The surface we are looking at has two halves: the face of a helix, and a stretch of strands and loops beside it, each with a mix of nonpolar and polar side chains. It belongs to our target, a Type I restriction enzyme R protein N-terminal domain-containing protein from Chlamydia. A 63-residue minibinder covers it with two helices.

Here is the target: MSLLNLPSSQDSASEDSTSQSQIFDPIRNRELVSTPEEKVRQRLLSFLMHKLNYPKKLIIIEKELKTLFPLLMRKGTLIPKRRPDILIITPPTYTDAQGNTHNLGDPKPLLLIECKALAVNQNALKQLLSYNYSIGATCIAMAGKHSQVSALFNPKTQTLDFYPGLPEYSQLLNYFISLNL

And here is the starting binder: MPGLNKKQQKAFDDFVDAVWKLLEAIVAAMKGKVKDPAAHLRRKERARKNTNRAFLIYMRALQ

The two are predicted to dock like this:
Amino acid sequence: MSLLNLPSSQDSASEDSTSQSQIFDPIRNRELVSTPEEKVRQRLLSFLMHKLNYPKKLIIIEKELKTLFPLLMRKGTLIPKRRPDILIITPPTYTDAQGNTHNLGDPKPLLLIECKALAVNQNALKQLLSYNYSIGATCIAMAGKHSQVSALFNPKTQTLDFYPGLPEYSQLLNYFISLNL
Amino acid sequence: MPGLNKKQQKAFDDFVDAVWKLLEAIVAAMKGKVKDPAAHLRRKERARKNTNRAFLIYMRALQ
């Protein structure tokens, strides 16, 4: 099944110049300091949940990798001291559009996103790729104020394919299932 | 990256550089900064192929 119908870029962030000190995080259910990067992250979270249909309960924000081990780490790797900005995991079960129910088992890393308040640079890319060496997510992405780019790993061809924007939940999950992982 | 020898580190750095060049091409298209779409498509496809080659070299270096 083709994933080439990934959503193209939309204005995924708007500036909220009226919010000076606090922004509510619906995933962690708390108020946070409203930095420029946090504003980008919260706009992205809203987009993931409401436009791309990612279930709220599958979204993990800024949690240390050692807290996620051994469930989410590649087998045989050491636990790094790093934390991803946004990590989305697989559900235990998934019912596809054809009505078939898939038992996916333990949570697996599905989508890893690095958020930046401003321009993405090569050092940020290097950090993202180094995080994913430990995590092994099916899809990695970088998201800034005005642009989003994602990459899908295909272990059968040992290739990475890059796309503008972020994949929709069912599209990415169907891709994950197609890999028989 | 921690734990990489010199050969592995060079392969990783080359992979990062290749990915960066591909991302620059993708972002230029998204922002509408492409004067010649056919030439841009060829450059983007070459960058994609370079990225996949660099990825394969990096994975093999990790053996």

All the structures and binding effects that follow are computed, not measured. We compare each variant with the reference, meaning the best design so far.

## Variant 1: M30T

We begin on the binder's first helix, where M30 touches the target's S147 and P164. According to the prediction, the M30T variant binds about as well as the reference, so methionine stays. Threonine makes no lasting target contact, but the binder's I26 now reaches P164, which may compensate.

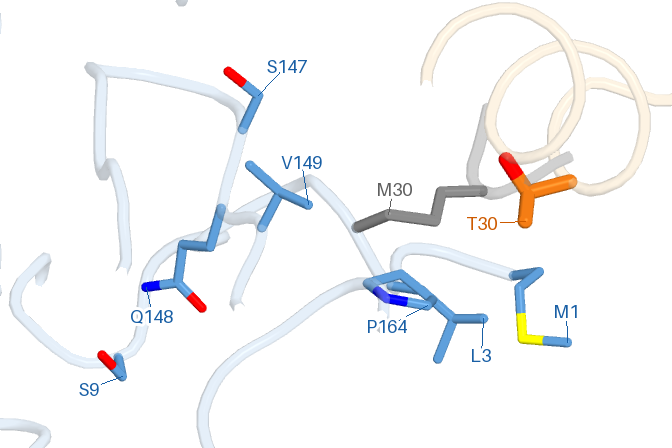
M30T, with the old side chain gray, the new one orange, and target residues, including S147, V149 and P164, blue. Dashes in these pictures mark polar contacts in a single prediction; the description keeps to bonds found in a majority of the models.

## Variant 2: V19A

Binder V19, midway along that helix, rests against the target's L125 and F162. V19A versus the reference: far stronger predicted binding, and we carry it forward. Alanine keeps only the F162 contact. Why would touching less help? Space here is probably tight, and a lone methyl group may let the helix settle more comfortably.

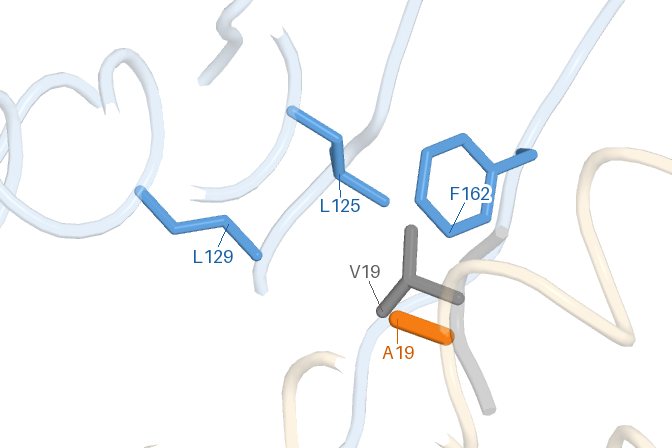
V19A beside the target's L125, L129 and F162.

## Variant 3: R48K

On the second helix, binder R48 lies against the target's D161 and forms a salt bridge with it. When R48K is applied, binding is expected to stay about the same, and we keep arginine. Lysine preserves the salt bridge, suggesting that either positive side chain serves.

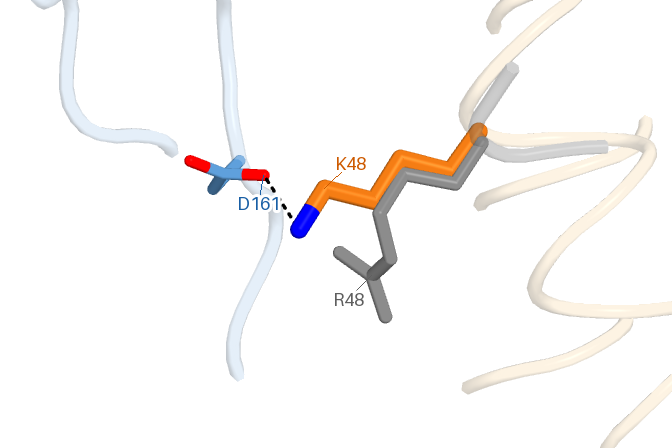
R48K beside the target's D161.

## Variant 4: A19L

Back at binder position 19, leucine replaces the alanine that touches the target's F162. The prediction has the A19L variant binding far worse than the reference, so alanine stays.

Leucine reaches the target's L125, L129 and F162, and binder T51 picks up F162. But binder L23 and I26 both lose F162, and binder F12 loses the target's S130. As with valine, extra bulk seems to interfere with how the helix sits.

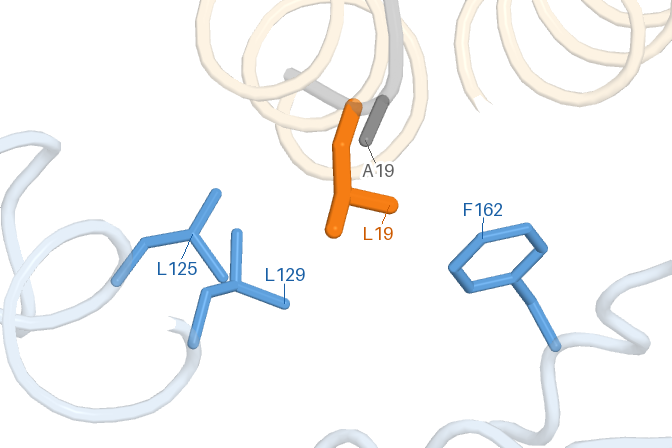
A19L among the target's L125, L129 and F162.

## Variant 5: F12Y

Binder F12, in the first helix, lies across K126, L129 and S130 of the target's helix. F12Y versus the reference: far weaker predicted binding, so we keep phenylalanine.

Tyrosine retains those contacts and adds hydrogen bonds to the backbone of K126 and S130, so the contacts alone do not explain the loss. Perhaps stripping water from the hydroxyl costs more than those bonds repay.

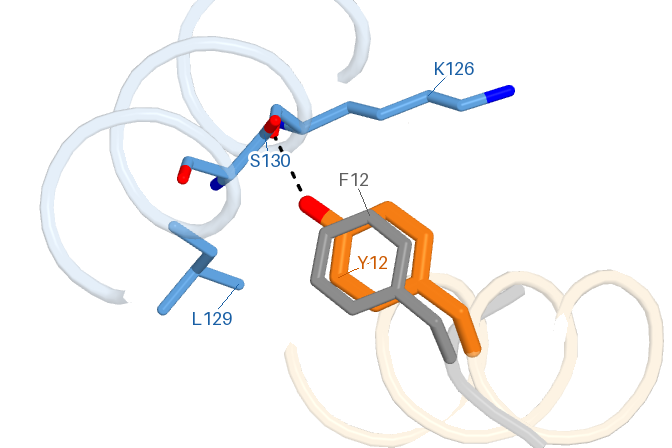
F12Y against the target's K126, L129 and S130.

## Variant 6: F55D

On the second helix, binder F55 covers the target's strand residues F153, Q158 and T159. With F55D applied, binding is expected to weaken greatly, and the reference stands.

Aspartate touches T159 and hydrogen-bonds to the backbone of the target's L160, while binder N52 loses its own bond there. The likely trouble is that a small, charged group cannot replace a ring's broad contact with F153 and Q158.

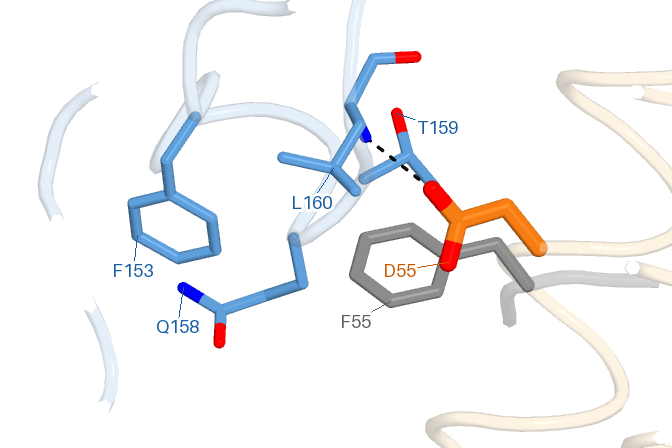
F55D near the target's F153, Q158, T159 and L160.

## Variant 7: L56R

Next door, binder L56 leans on the target's Q158. According to the prediction, the L56R variant binds better, and it becomes the reference. Arginine keeps the Q158 contact and adds a hydrogen bond to the backbone of the target's T157. A long side chain with a charged tip plausibly suits this polar patch better than leucine does.

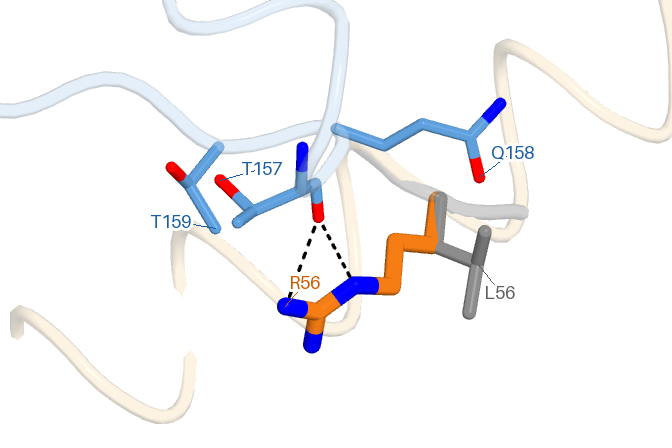
L56R beside the target's T157, Q158 and T159.

## Variant 8: N52H

One turn away, binder N52 touches the target's T159 and hydrogen-bonds to the L160 backbone. N52H versus the reference: roughly equivalent in the prediction, so asparagine stays. Histidine preserves both interactions and adds a hydrogen bond to the target's D161. That may bring little because water competes for the same groups.

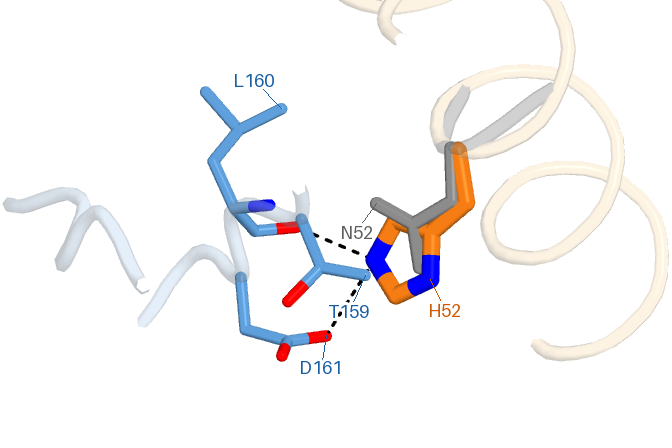
N52H alongside the target's T159, L160 and D161.

## Variant 9: F15Y

Binder F15, on the first helix, meets the target's L129 and L160. When F15Y is applied, modelled binding weakens sharply, and we keep phenylalanine.

Tyrosine touches only L129. On the other helix, binder F55 loses the target's T159, and binder R56 loses its bond to T157. A hydroxyl may sit poorly among leucines and nudge the second helix out of place.

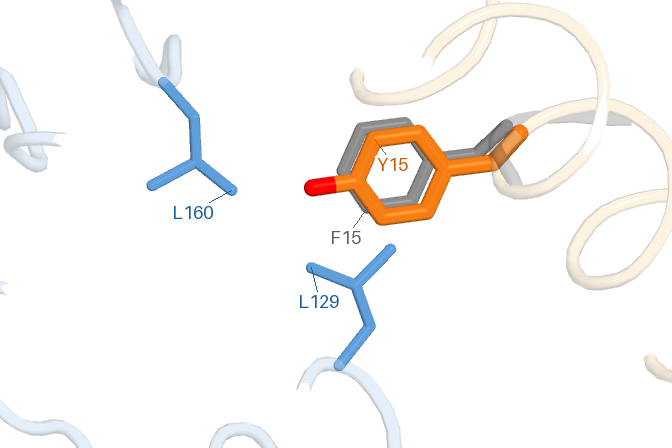
F15Y with the target's L129 and L160.

## Variant 10: M30I

In the current reference, binder M30 contacts the target's V149 and P164. The M30I variant is predicted to bind much like the reference, which stays in place. Isoleucine touches only P164. Taken with threonine, this suggests that methionine's reach contributes little.

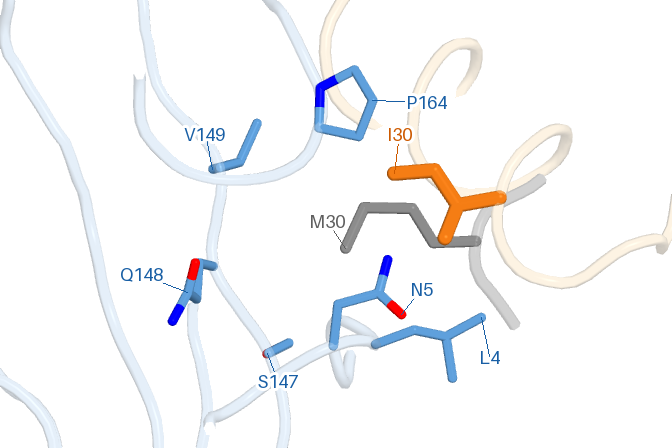
M30I near target residues including S147, V149 and P164.

## Variant 11: M1L and F12Y

Now two edits come together. Binder M1, in the opening loop, touches the target's S130 and Y133, while binder F12 covers K126, L129 and S130. M1L with F12Y versus the reference: far weaker computed binding, and neither is kept.

Leucine holds S130 but loses Y133. Tyrosine again bonds to the target's backbone, though it no longer nestles against S130. Since F12Y alone also gives a large predicted loss, we cannot tell what M1L contributes.

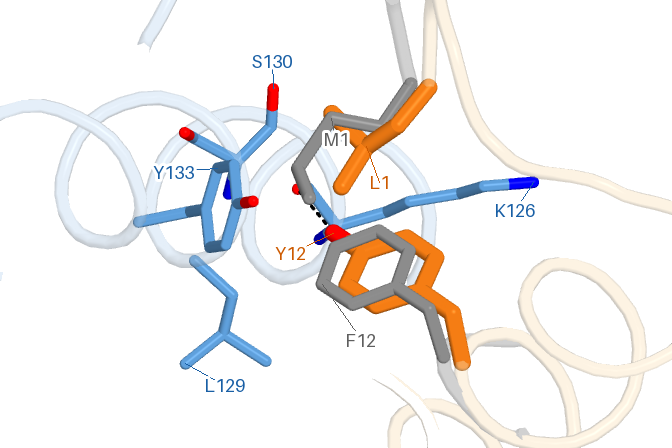
M1L and F12Y with the target's K126, L129, S130 and Y133.

## Variant 12: D17P and L23F

Both edits fall in the first helix. Binder D17 hydrogen-bonds to the target's Q122, and binder L23 touches the target's V149 and F162. When D17P and L23F are applied, binding is expected to strengthen, and both go forward.

Phenylalanine keeps leucine's partners and also reaches the target's V120 and M142. Proline gives up the hydrogen bond and only grazes Q122. The ring may fill this nonpolar patch more fully, while proline, which tends to bend helices, may alter the fit. Neither is tested alone, so the credit belongs to the pair.

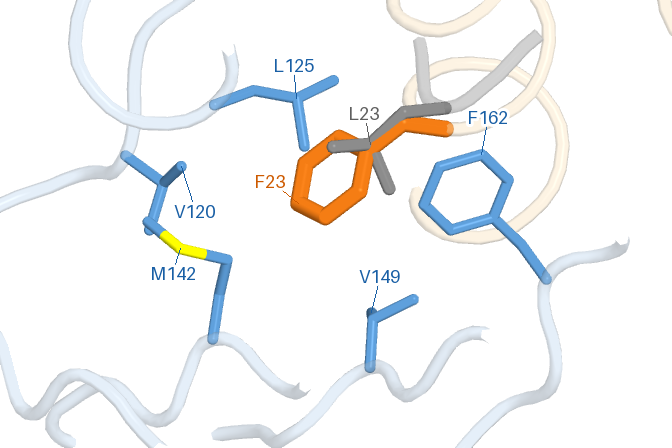
L23F among the target's V120, L125, M142, V149 and F162.

## Variant 13: F12L

We return to binder F12, still lying over the target's K126, L129 and S130. According to the prediction, the F12L variant binds far worse than the reference, so phenylalanine remains.

Leucine only brushes K126 and S130. The binder's M1 and L4 also lose the target's Y133, although the backbone of binder L62 gains a hydrogen bond to it. Considering tyrosine too, this site seems to want a full ring with no polar tip.

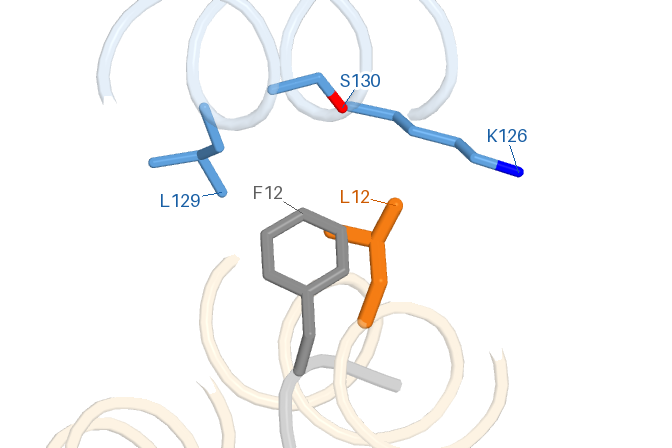
F12L beside the target's K126, L129 and S130.

## Variant 14: W20Q and M30Y

On the first helix, binder W20 spreads over the target's V120, N121, Q122 and L125, and binder M30 touches V149 and P164. W20Q with M30Y versus the reference: far weaker predicted binding, and we keep neither.

The binder cannot be placed reliably on the target, so we have no new contacts to read. Losing tryptophan's broad surface is a plausible cause, but tyrosine could contribute too.

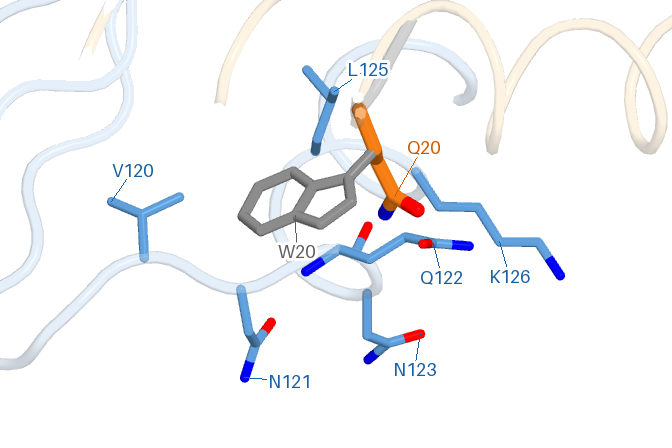
W20Q, with the variant laid onto the earlier design's pose, near target residues including V120, N121, Q122 and L125.

## Variant 15: R56K

Binder R56 touches the target's Q158 and bonds to the T157 backbone. When R56K is applied, predicted binding is essentially unchanged, and arginine stays. Lysine keeps Q158 without the hydrogen bond. So arginine's advantage over leucine may come more from its charge or length than from that bond.

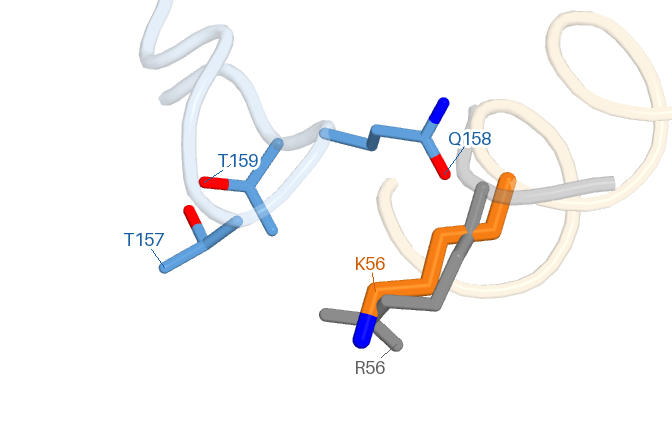
R56K beside the target's T157, Q158 and T159.

## What this target wants

The best design of the series carries D17P, V19A, L23F and L56R. It is predicted to bind far better than the start, and its interface is modelled with confidence.

Here is its sequence: MPGLNKKQQKAFDDFVPAAWKLFEAIVAAMKGKVKDPAAHLRRKERARKNTNRAFRIYMRALQ

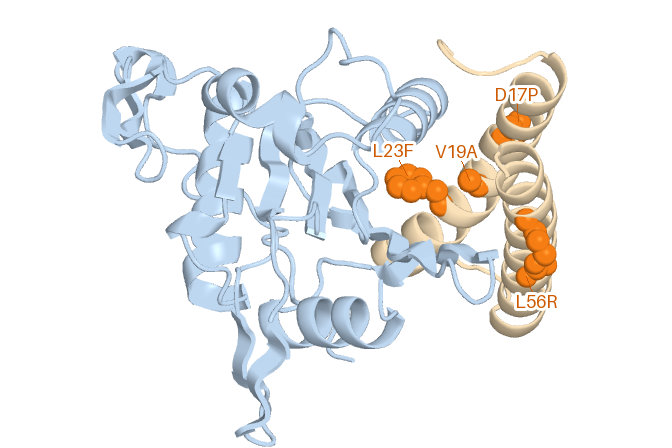
The whole final complex, with the target pale blue, the binder pale orange, and the side chains that differ from the start as orange spheres.

The predictions favor a largely nonpolar face on the binder's first helix. That means phenylalanine at 12 and 15 against the target's helix, and a small alanine at 19, which joins binder L22 and I26 around the target's F162. They also favor phenylalanine at 23 together with proline at 17, and keeping tryptophan at 20, though that evidence comes from paired edits.

On the second helix, they favor phenylalanine at 55, with polar neighbors facing the target's strands: a long, positive side chain at 56, either arginine or lysine at 48 for the target's D161, and asparagine or histidine at 52 for its L160 backbone.

Binder position 30 accepts methionine, threonine or isoleucine about equally. What the predictions steer us away from is bulk at 19, a hydroxyl on the ring at 12 or 15, leucine at 12, and aspartate at 55, even where the replacement offers a new contact or hydrogen bond.